User: Which surface of the target does this nanobody cover? The target is a MarR family transcriptional regulator from Bacillales.

Target sequence: MVYQLKLKRIYEPPVREDGKRILVDRLWPRGVKKEQTRLDEWMKEVAPSPELRRWFGHRPDRFEKFRVLYRKELATDPGCRQWVDRICRYLQEDHVTLLYAAKDPIHNHAAVLREWVKNQCLDNP

Starting nanobody: QLQLVESGGGLVQAGGSMRLSCAASRNIEDALWGWHRQAPGKQRELVAKIFLSETHYADSVKGRFTISRDNTKNTVYLQMNSLKVEDTAVYYCAALDFDRAKTYWGQGTQVTVSS

Structure prediction before any mutation:
């Protein structure tokens, strides 16, 4: 059985099929109450650097360069490797849903992180 | 092509001060500037960085070092005060050009703090 790594905005209602729910934003999302969300873990350490996020500014025209730079941050930060390995371990036991606040469902860091994690887990299933 | 040239390094007594400069061969829009250092036998580490007006410092230098930028001269500075022997290292200037997704490095300048 192959469990899935999913993406979901944190503002959407939780469902059982979400599996383990992990927030991957650096800052706590506006308007989200901790007691009203089913959140298993907050991995702010895997989020883009504040400088990269600020430069990106959610601009679709910057997404490809953002993607290159964010993947480089993920590859070179030893702390990020530990968190990615943890996600891979979770995927052995259940689905995992990466939660994010950004409005753009395509041009966001969680989409980049999902593809990164999938590739890393394949190298070490 | 961007070139970064560091200057201002040398020998200084513990407790002294020194200012490093990093001159860029041309202007870079919205760059993330940084100073890194590498002591003998150690990994290169971030010392300070500046993006726009926001700064960040390694804990080991906080309160003693100041990064600043002069946009009119395409130059970034590192003011180092209250220097300690453990600050001895080769100091490297770096600039991340977000628009090109590329980091440029200087050749490094030696800072030696004697007791």
């Amino acid at each position: 059985m192959v469990y899935q790594l999913k993406l979901k905005r944190i503002y959407e209602p939780p469902v059982r099929e979400d599996g383990k729910r992990i927030l991957v934003d650096r800052l706590w999302p506006r308007g989200v109450k901790k007691e009203q969300t089913r959140l298993d873990e907050w991995m702010k350490e895997v989020a883009p650097s504040p400088e990269l996020r600020r430069w990106f500014g959610h601009r679709p025209d910057r997404f490809e360069k953002f993607r290159v730079l964010y993947r480089k941050e993920l590859a070179t930060d030893p702390g990020c490797r530990q968190w990615v390995d943890r996600i891979c371990r979770y995927l052995q036991e259940d689905h995992v849903t990466l939660l994010y606040a950004a409005k753009d469902p395509i041009h966001n860091h969680a989409a980049v992180l999902r593809e990164w994690v999938k590739n890393q887990c394949l190298d070490n299933p | 092509q961007l070139q970064l040239v560091e200057s201002g390094g040398g020998l200084v007594q513990a407790g002294g001060s020194m200012r490093l400069s990093c001159a860029a061969s041309r202007n870079i829009e919205d760059a993330l500037w940084g100073w890194h250092r590498q002591a003998p036998g150690k990994q290169r580490e971030l010392v300070a960085k500046i993006f726009l007006s926001e700064t960040h410092y390694a804990d080991s230098v906080k309160g003693r070092f100041t990064i600043s930028r002069d946009n009119t001269k395409n130059t970034v500075y590192l003011q180092m005060n209250s220097l300690k022997v453990e600050d001895t290292a080769v100091y490297y200037c770096a600039a991340l050009d977000f628009d090109r997704a590329k980091t440029y490095w200087g050749q490094g300048t030696q800072v030696t703090v004697s007791s």

Advisor: It covers a helical patch where the target's hydrophobic L52, W55, V68 and L69 lie among the charged E51, R54, R62 and K65. Every structure and binding outcome discussed here is computed, not measured. Numbering runs sequentially along each chain, without an antibody scheme.

User: What is the expected affinity change for the L32D, E54D variant?

Advisor: A large decrease. In the starting design, L32 in CDR1 rests against target E51, and E54 in CDR2 forms a salt bridge with target R54. The variant has no reliable pose, but one aspartate may repel E51 while the other shortens the reach toward the arginine. The start remains the incumbent, the best design so far and the base for the next variant.

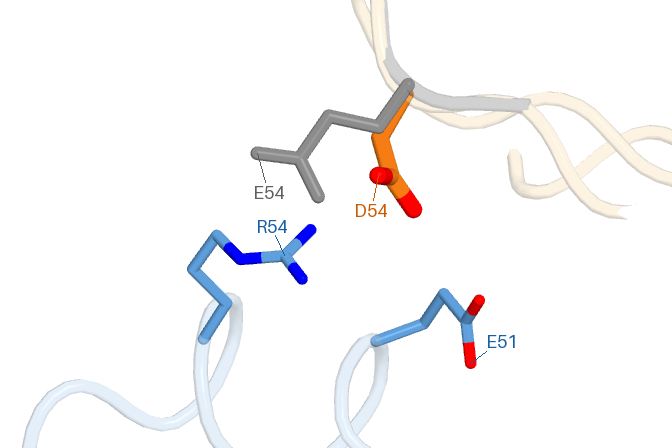
E54D overlaid on the incumbent's pose near target E51 and R54, with the old side chain gray, the new one orange and target residues blue. Throughout, dashed lines are the polar contacts of just the one model drawn; the text goes by what most predictions agree on, which may be fewer bonds.

User: Gain, loss or no change from L32R with E54W?

Advisor: A large predicted loss. Arginine could in principle pair with target E51, yet no convincing complex emerges. Tryptophan cannot keep the salt bridge to target R54, and either bulky replacement might fit poorly.

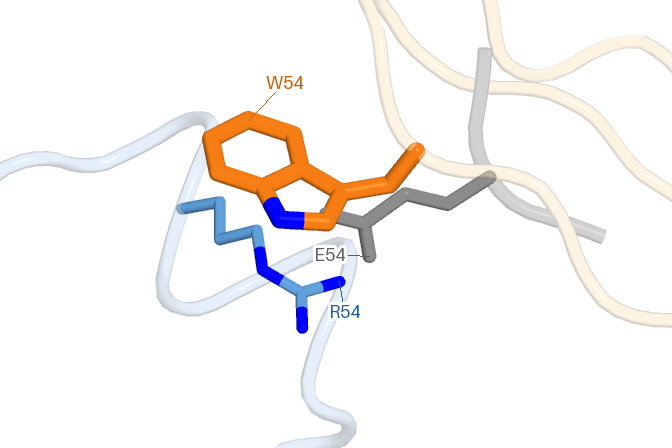
E54W beside target R54.

User: Should E29S with F51Y be considered a gain-of-binding variant?

Advisor: No, it is predicted to lose binding badly. Binder E29 in CDR1 has no steady contact, whereas F51 in CDR2 lies against target E51, R54 and W55. The added hydroxyl may be hard to accommodate there, though the variant's placement is too uncertain to tell.

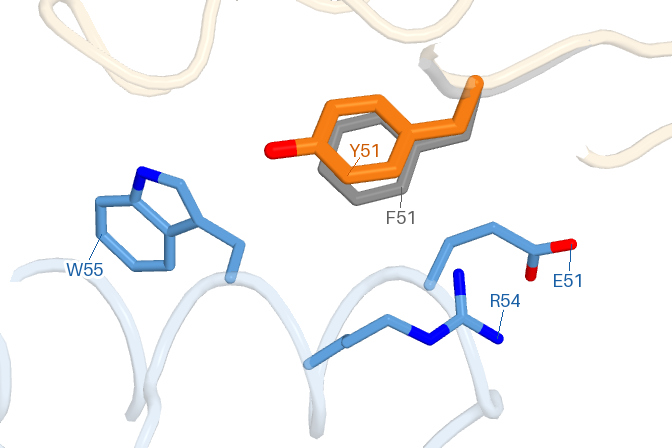
F51Y overlaid on the incumbent's pose, with target E51, R54 and W55.

User: Does L32K with R100E make the binder stick better?

Advisor: No, it makes predicted binding worse and leaves the pose unsettled. Binder R100 in CDR3 only grazes target K65. Both new charges look complementary to their target neighbours, so losing the leucine's packing against E51 may outweigh any attraction.

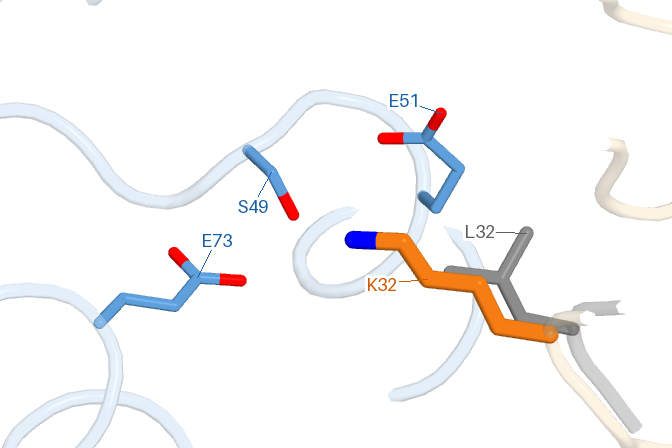
L32K with target S49, E51 and E73.

User: Suppose F51V and F98I were present. Would this be a poorer binder?

Advisor: Yes, a far poorer one in the predictions. Binder F98 in CDR3 nestles among target E51, L52, W55 and L69, sharing E51 and W55 with binder F51. No dependable pose remains, perhaps because smaller, branched side chains cannot cover what the rings do.

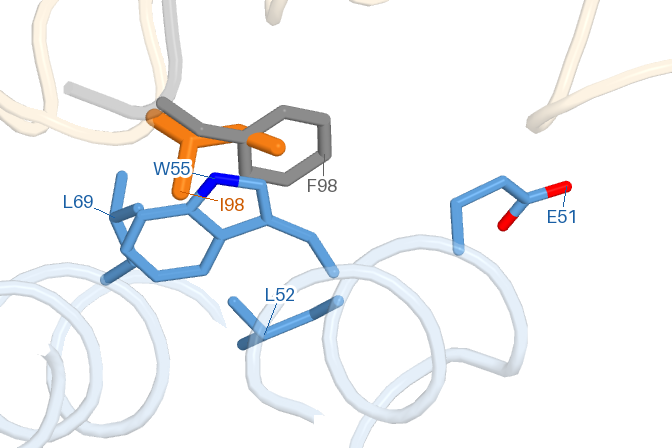
F98I overlaid on the incumbent's pose among target E51, L52, W55 and L69.

User: What affinity change is expected from F98V with A101W?

Advisor: A large decrease. Binder A101 in CDR3 sits against target V68 and L69. Tryptophan may crowd that spot while valine underfills the space of F98, although there is no trustworthy pose to confirm either.

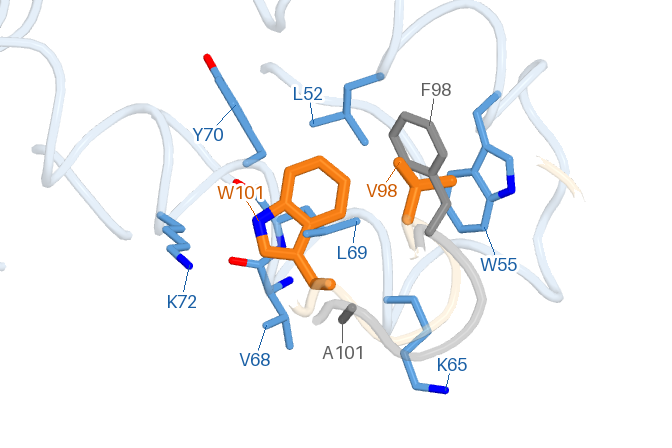
F98V and A101W overlaid on the incumbent's pose near target L52, W55, V68 and L69.

User: Is D30A with L32D a gain, a loss or no change?

Advisor: A large computed loss, with no settled pose. Binder D30 in CDR1 only brushes target W55 and R62. Swapping L32 for an acid beside target E51 is again a plausible cause, though it is not isolated.

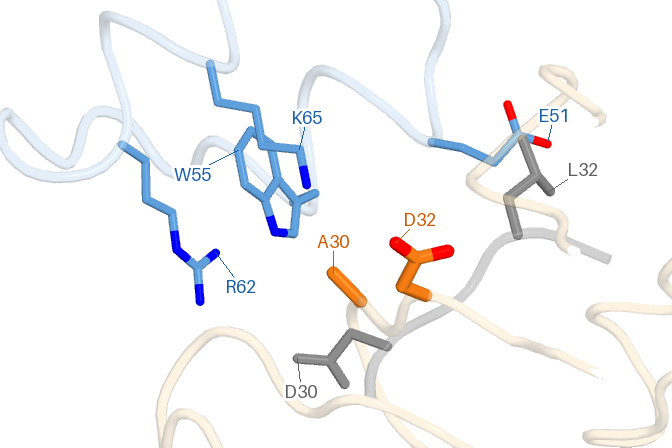
D30A and L32D with target E51, W55, R62 and K65.

User: Does D99E with A101V count as a gain-of-binding variant?

Advisor: Yes, it gains predicted binding. Binder D99 in CDR3 makes a backbone hydrogen bond with target K65. The longer glutamate keeps it and adds salt bridges to target R62 and K65. Valine retains the alanine's contacts with target V68 and L69 and also reaches K65. Either extension could help, and both enter the new incumbent.

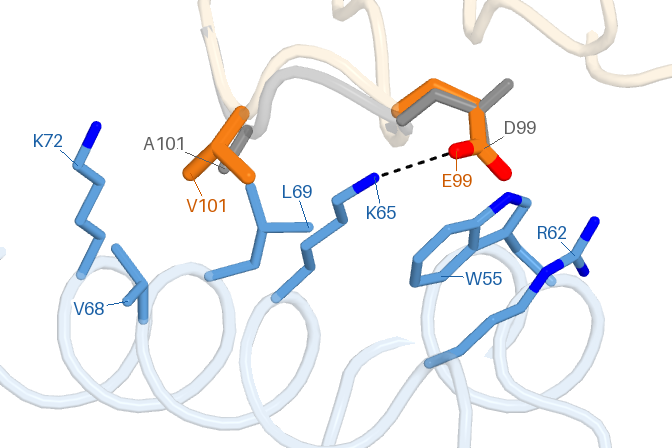
D99E and A101V near target R62, K65, V68 and L69.

User: Do L52E and T103E help the binder stick better?

Advisor: Yes, they improve modelled binding. Neither original residue contacts the target steadily. The new E52 in CDR2 just grazes target R54, E103 makes no steady contact, and binder L96 in CDR3 now settles against target L69. Extra negative charge may suit this largely basic patch, but the contacts explain little. Both mutations carry forward.

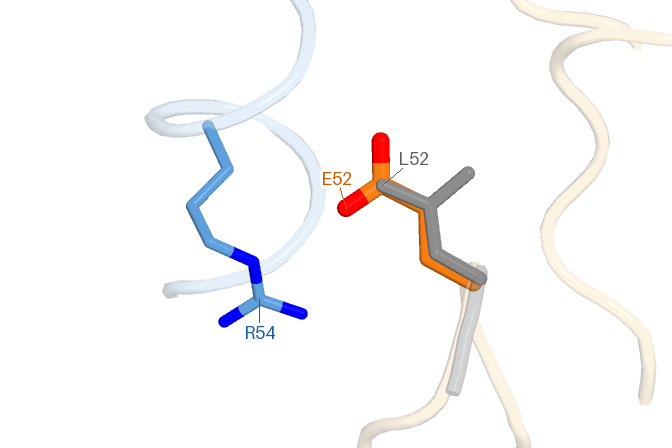
L52E beside target R54.

User: Suppose F98R and E99W were added. Would binding be poorer?

Advisor: Yes, it is predicted to be far poorer, without a credible pose. Arginine would bring a charge among target L52, W55 and L69, while tryptophan cannot retain the salt bridge from binder E99 to target K65. Either could be costly.

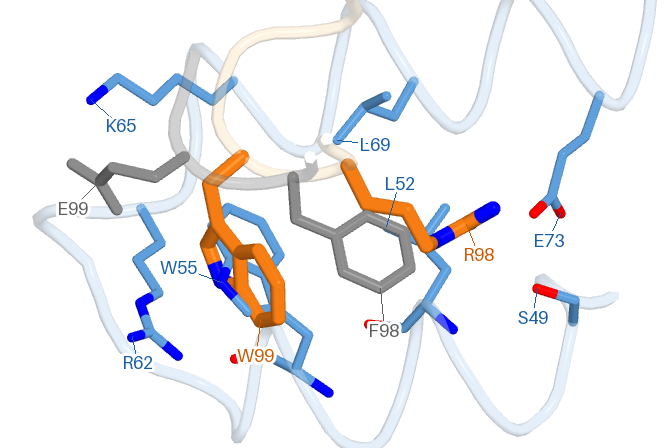
F98R and E99W overlaid on the incumbent's pose near target L52, W55, K65 and L69.

User: What is the expected affinity change for L96W with E99W?

Advisor: A large decrease. The incumbent's L96 touches target L69, and its E99 pairs with target K65. The variant cannot be placed reliably, possibly because it loses that charge pair and overfills the space around CDR3.

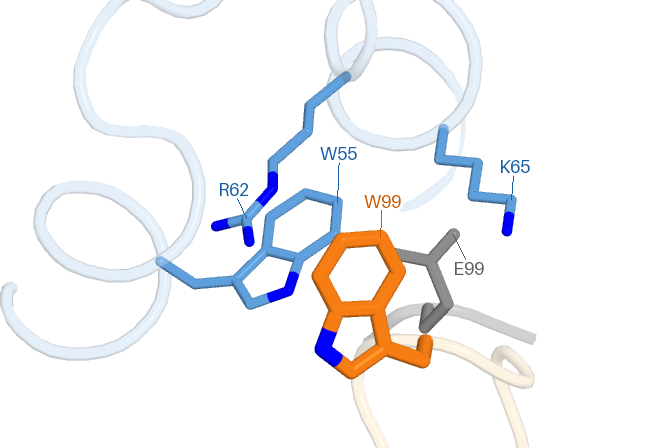
E99W with target W55, R62 and K65.

User: Gain, loss or no change from D30M with F51N?

Advisor: A large predicted loss. In this incumbent, D30 lies against target W55 and forms a salt bridge with R62. Methionine removes that charge, and asparagine removes the ring lying across target E51, R54 and W55. Lost aromatic packing is a reasonable suspect, but no firm pose supports it.

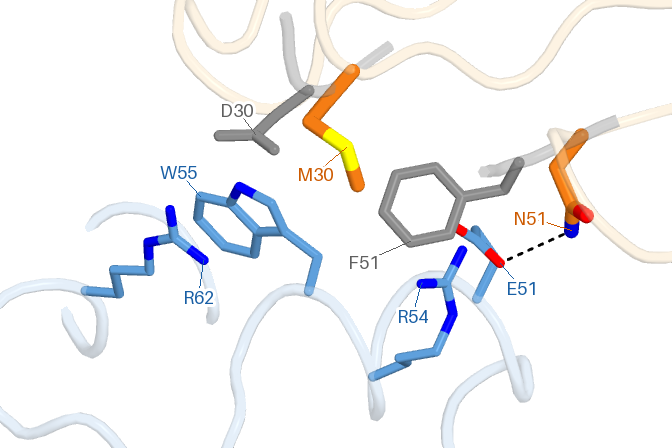
D30M and F51N with target E51, R54, W55 and R62.

User: Should F51W with E99A be considered a gain-of-binding variant?

Advisor: No, computed binding drops sharply and the pose becomes uncertain. Tryptophan may be too large for the place F51 occupies beside target W55, and alanine gives up the salt bridge to target K65. Their effects cannot be separated.

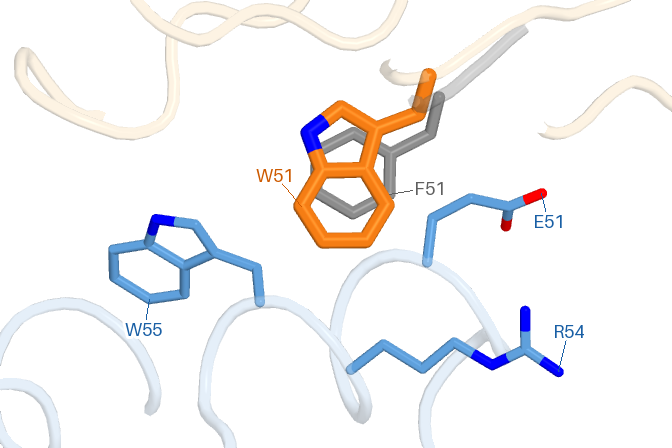
F51W with target E51, R54 and W55.

User: Does D30G with E54R make the binder stick better?

Advisor: Yes, it improves predicted binding, though the contacts do not explain why. Glycine gives up the contacts of D30 with target W55 and R62. Binder E54 by now touches target R54 without a salt bridge, and the arginine replacing it keeps that packing while bringing like charges close. Both mutations join the incumbent.

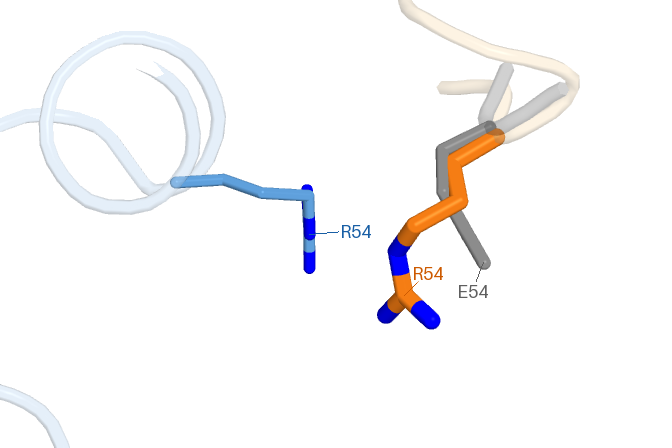
The binder's E54R beside the target's R54.

User: Suppose the binder carried R54D and F98W. Would it be poorer?

Advisor: Yes, far poorer as modelled. The aspartate forms a salt bridge with target R54, and tryptophan touches the same target residues as F98, but binder L96 loses contact with target L69. The larger ring may displace CDR3. Whatever the cause, the new salt bridge does not rescue the variant.

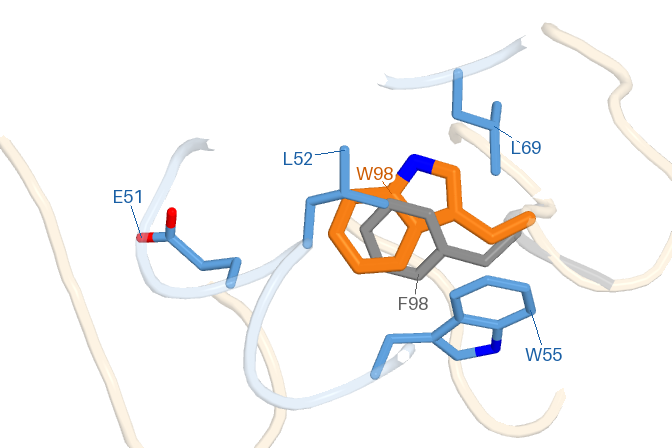
F98W among target E51, L52, W55 and L69.

User: What change in affinity is expected for K49E with F98H?

Advisor: A large decrease, with no well-defined complex. Binder K49 in CDR2 forms a salt bridge with target E51, so reversing its charge probably introduces repulsion. Histidine is also more polar than phenylalanine and may suit target L52, W55 and L69 less well.

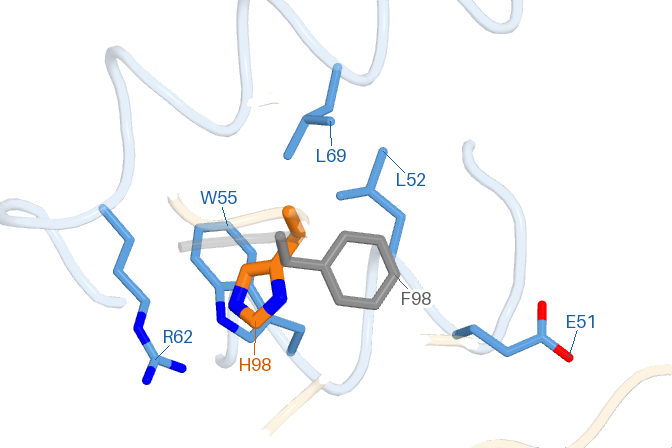
F98H overlaid on the incumbent's pose near target E51, L52, W55 and L69.

User: Do L32H and V101T bring a gain, a loss or no change?

Advisor: A large predicted loss. Binder L32 against target E51 and V101 against target K65, V68 and L69 both become more polar. Threonine is close to valine in shape, so hydrophobic character may matter, but the pose is unreliable and histidine could equally be responsible.

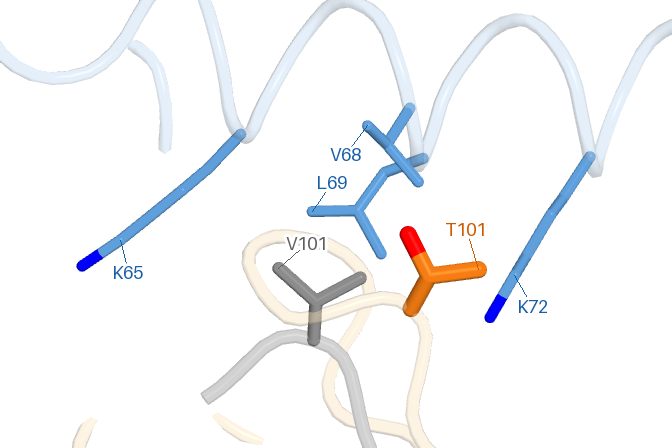
V101T overlaid on the incumbent's pose near target K65, V68, L69 and K72.

User: Is E99D with V101A a gain-of-binding variant?

Advisor: No, it loses much of its predicted binding. Restoring binder D99 keeps the backbone hydrogen bond with target K65 and adds a hydrogen bond to W55, but forfeits the K65 salt bridge. Alanine no longer reaches target V68, and binder F51 loses contact with target W55. This supports the value of E99 and V101 as a pair.

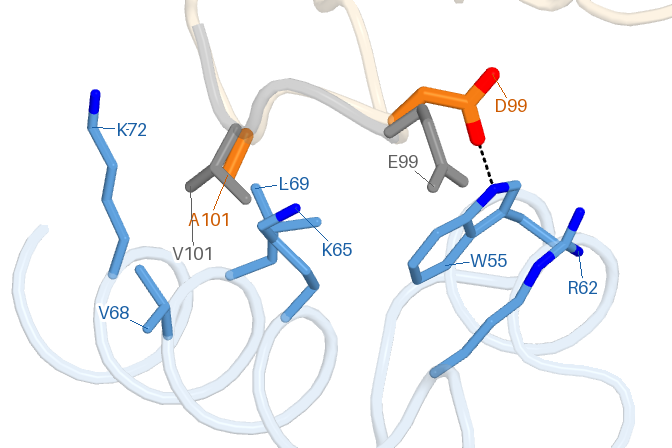
E99D and V101A near target W55, K65, V68 and L69.

User: Does I28V with K102E make the binder stick better?

Advisor: No, predicted binding stays roughly where it is. Neither binder position 28 in CDR1 nor 102 in CDR3 contacts the target steadily before or after, which may explain the tolerance. The incumbent is unchanged.

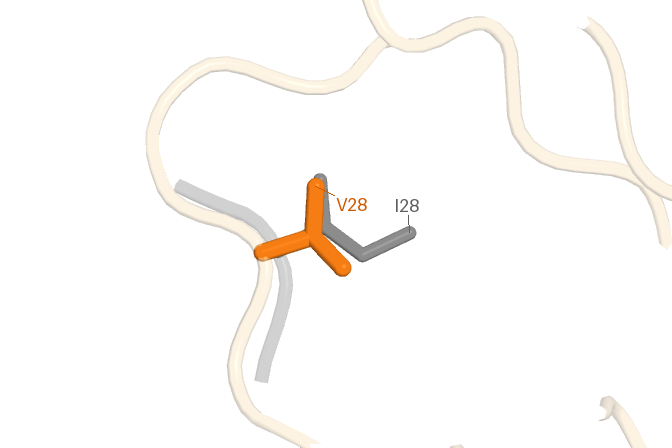
I28V, with no target residue close enough to draw.

User: Which design comes out best overall?

Advisor: The one carrying D30G, L52E, E54R, D99E, A101V and T103E. It is predicted to bind far better than the start, with moderate confidence in its modelled interface.

Final sequence: QLQLVESGGGLVQAGGSMRLSCAASRNIEGALWGWHRQAPGKQRELVAKIFESRTHYADSVKGRFTISRDNTKNTVYLQMNSLKVEDTAVYYCAALDFERVKEYWGQGTQVTVSS

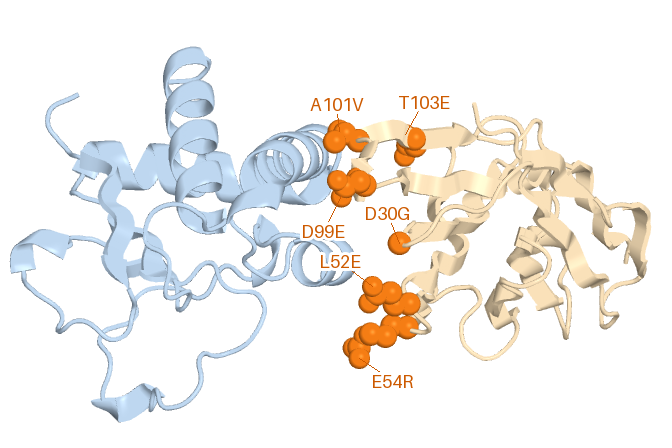
The whole final complex, with the target pale blue, the binder pale orange and side chains that differ from the start as orange spheres.

User: What does this target want from a binder?

Advisor: The predictions favor phenylalanine at binder positions 51 and 98, the first against target E51, R54 and W55, the second among E51, L52, W55 and L69. Around them, they favor modest hydrophobic side chains: L32 against target E51, L96 against L69, and V101 against K65, V68 and L69. Binder K49 supplies a positive partner for target E51, and binder E99 a long acidic one for target K65.

Charge matching alone is a poor guide, since the best design holds an arginine beside target R54. The predictions argue against changing either phenylalanine, even to another aromatic residue, putting charged or polar residues at binder position 32, reversing the charge at 49, or adding tryptophan at the interface. Because every variant pairs two mutations, these preferences for individual positions remain inferences.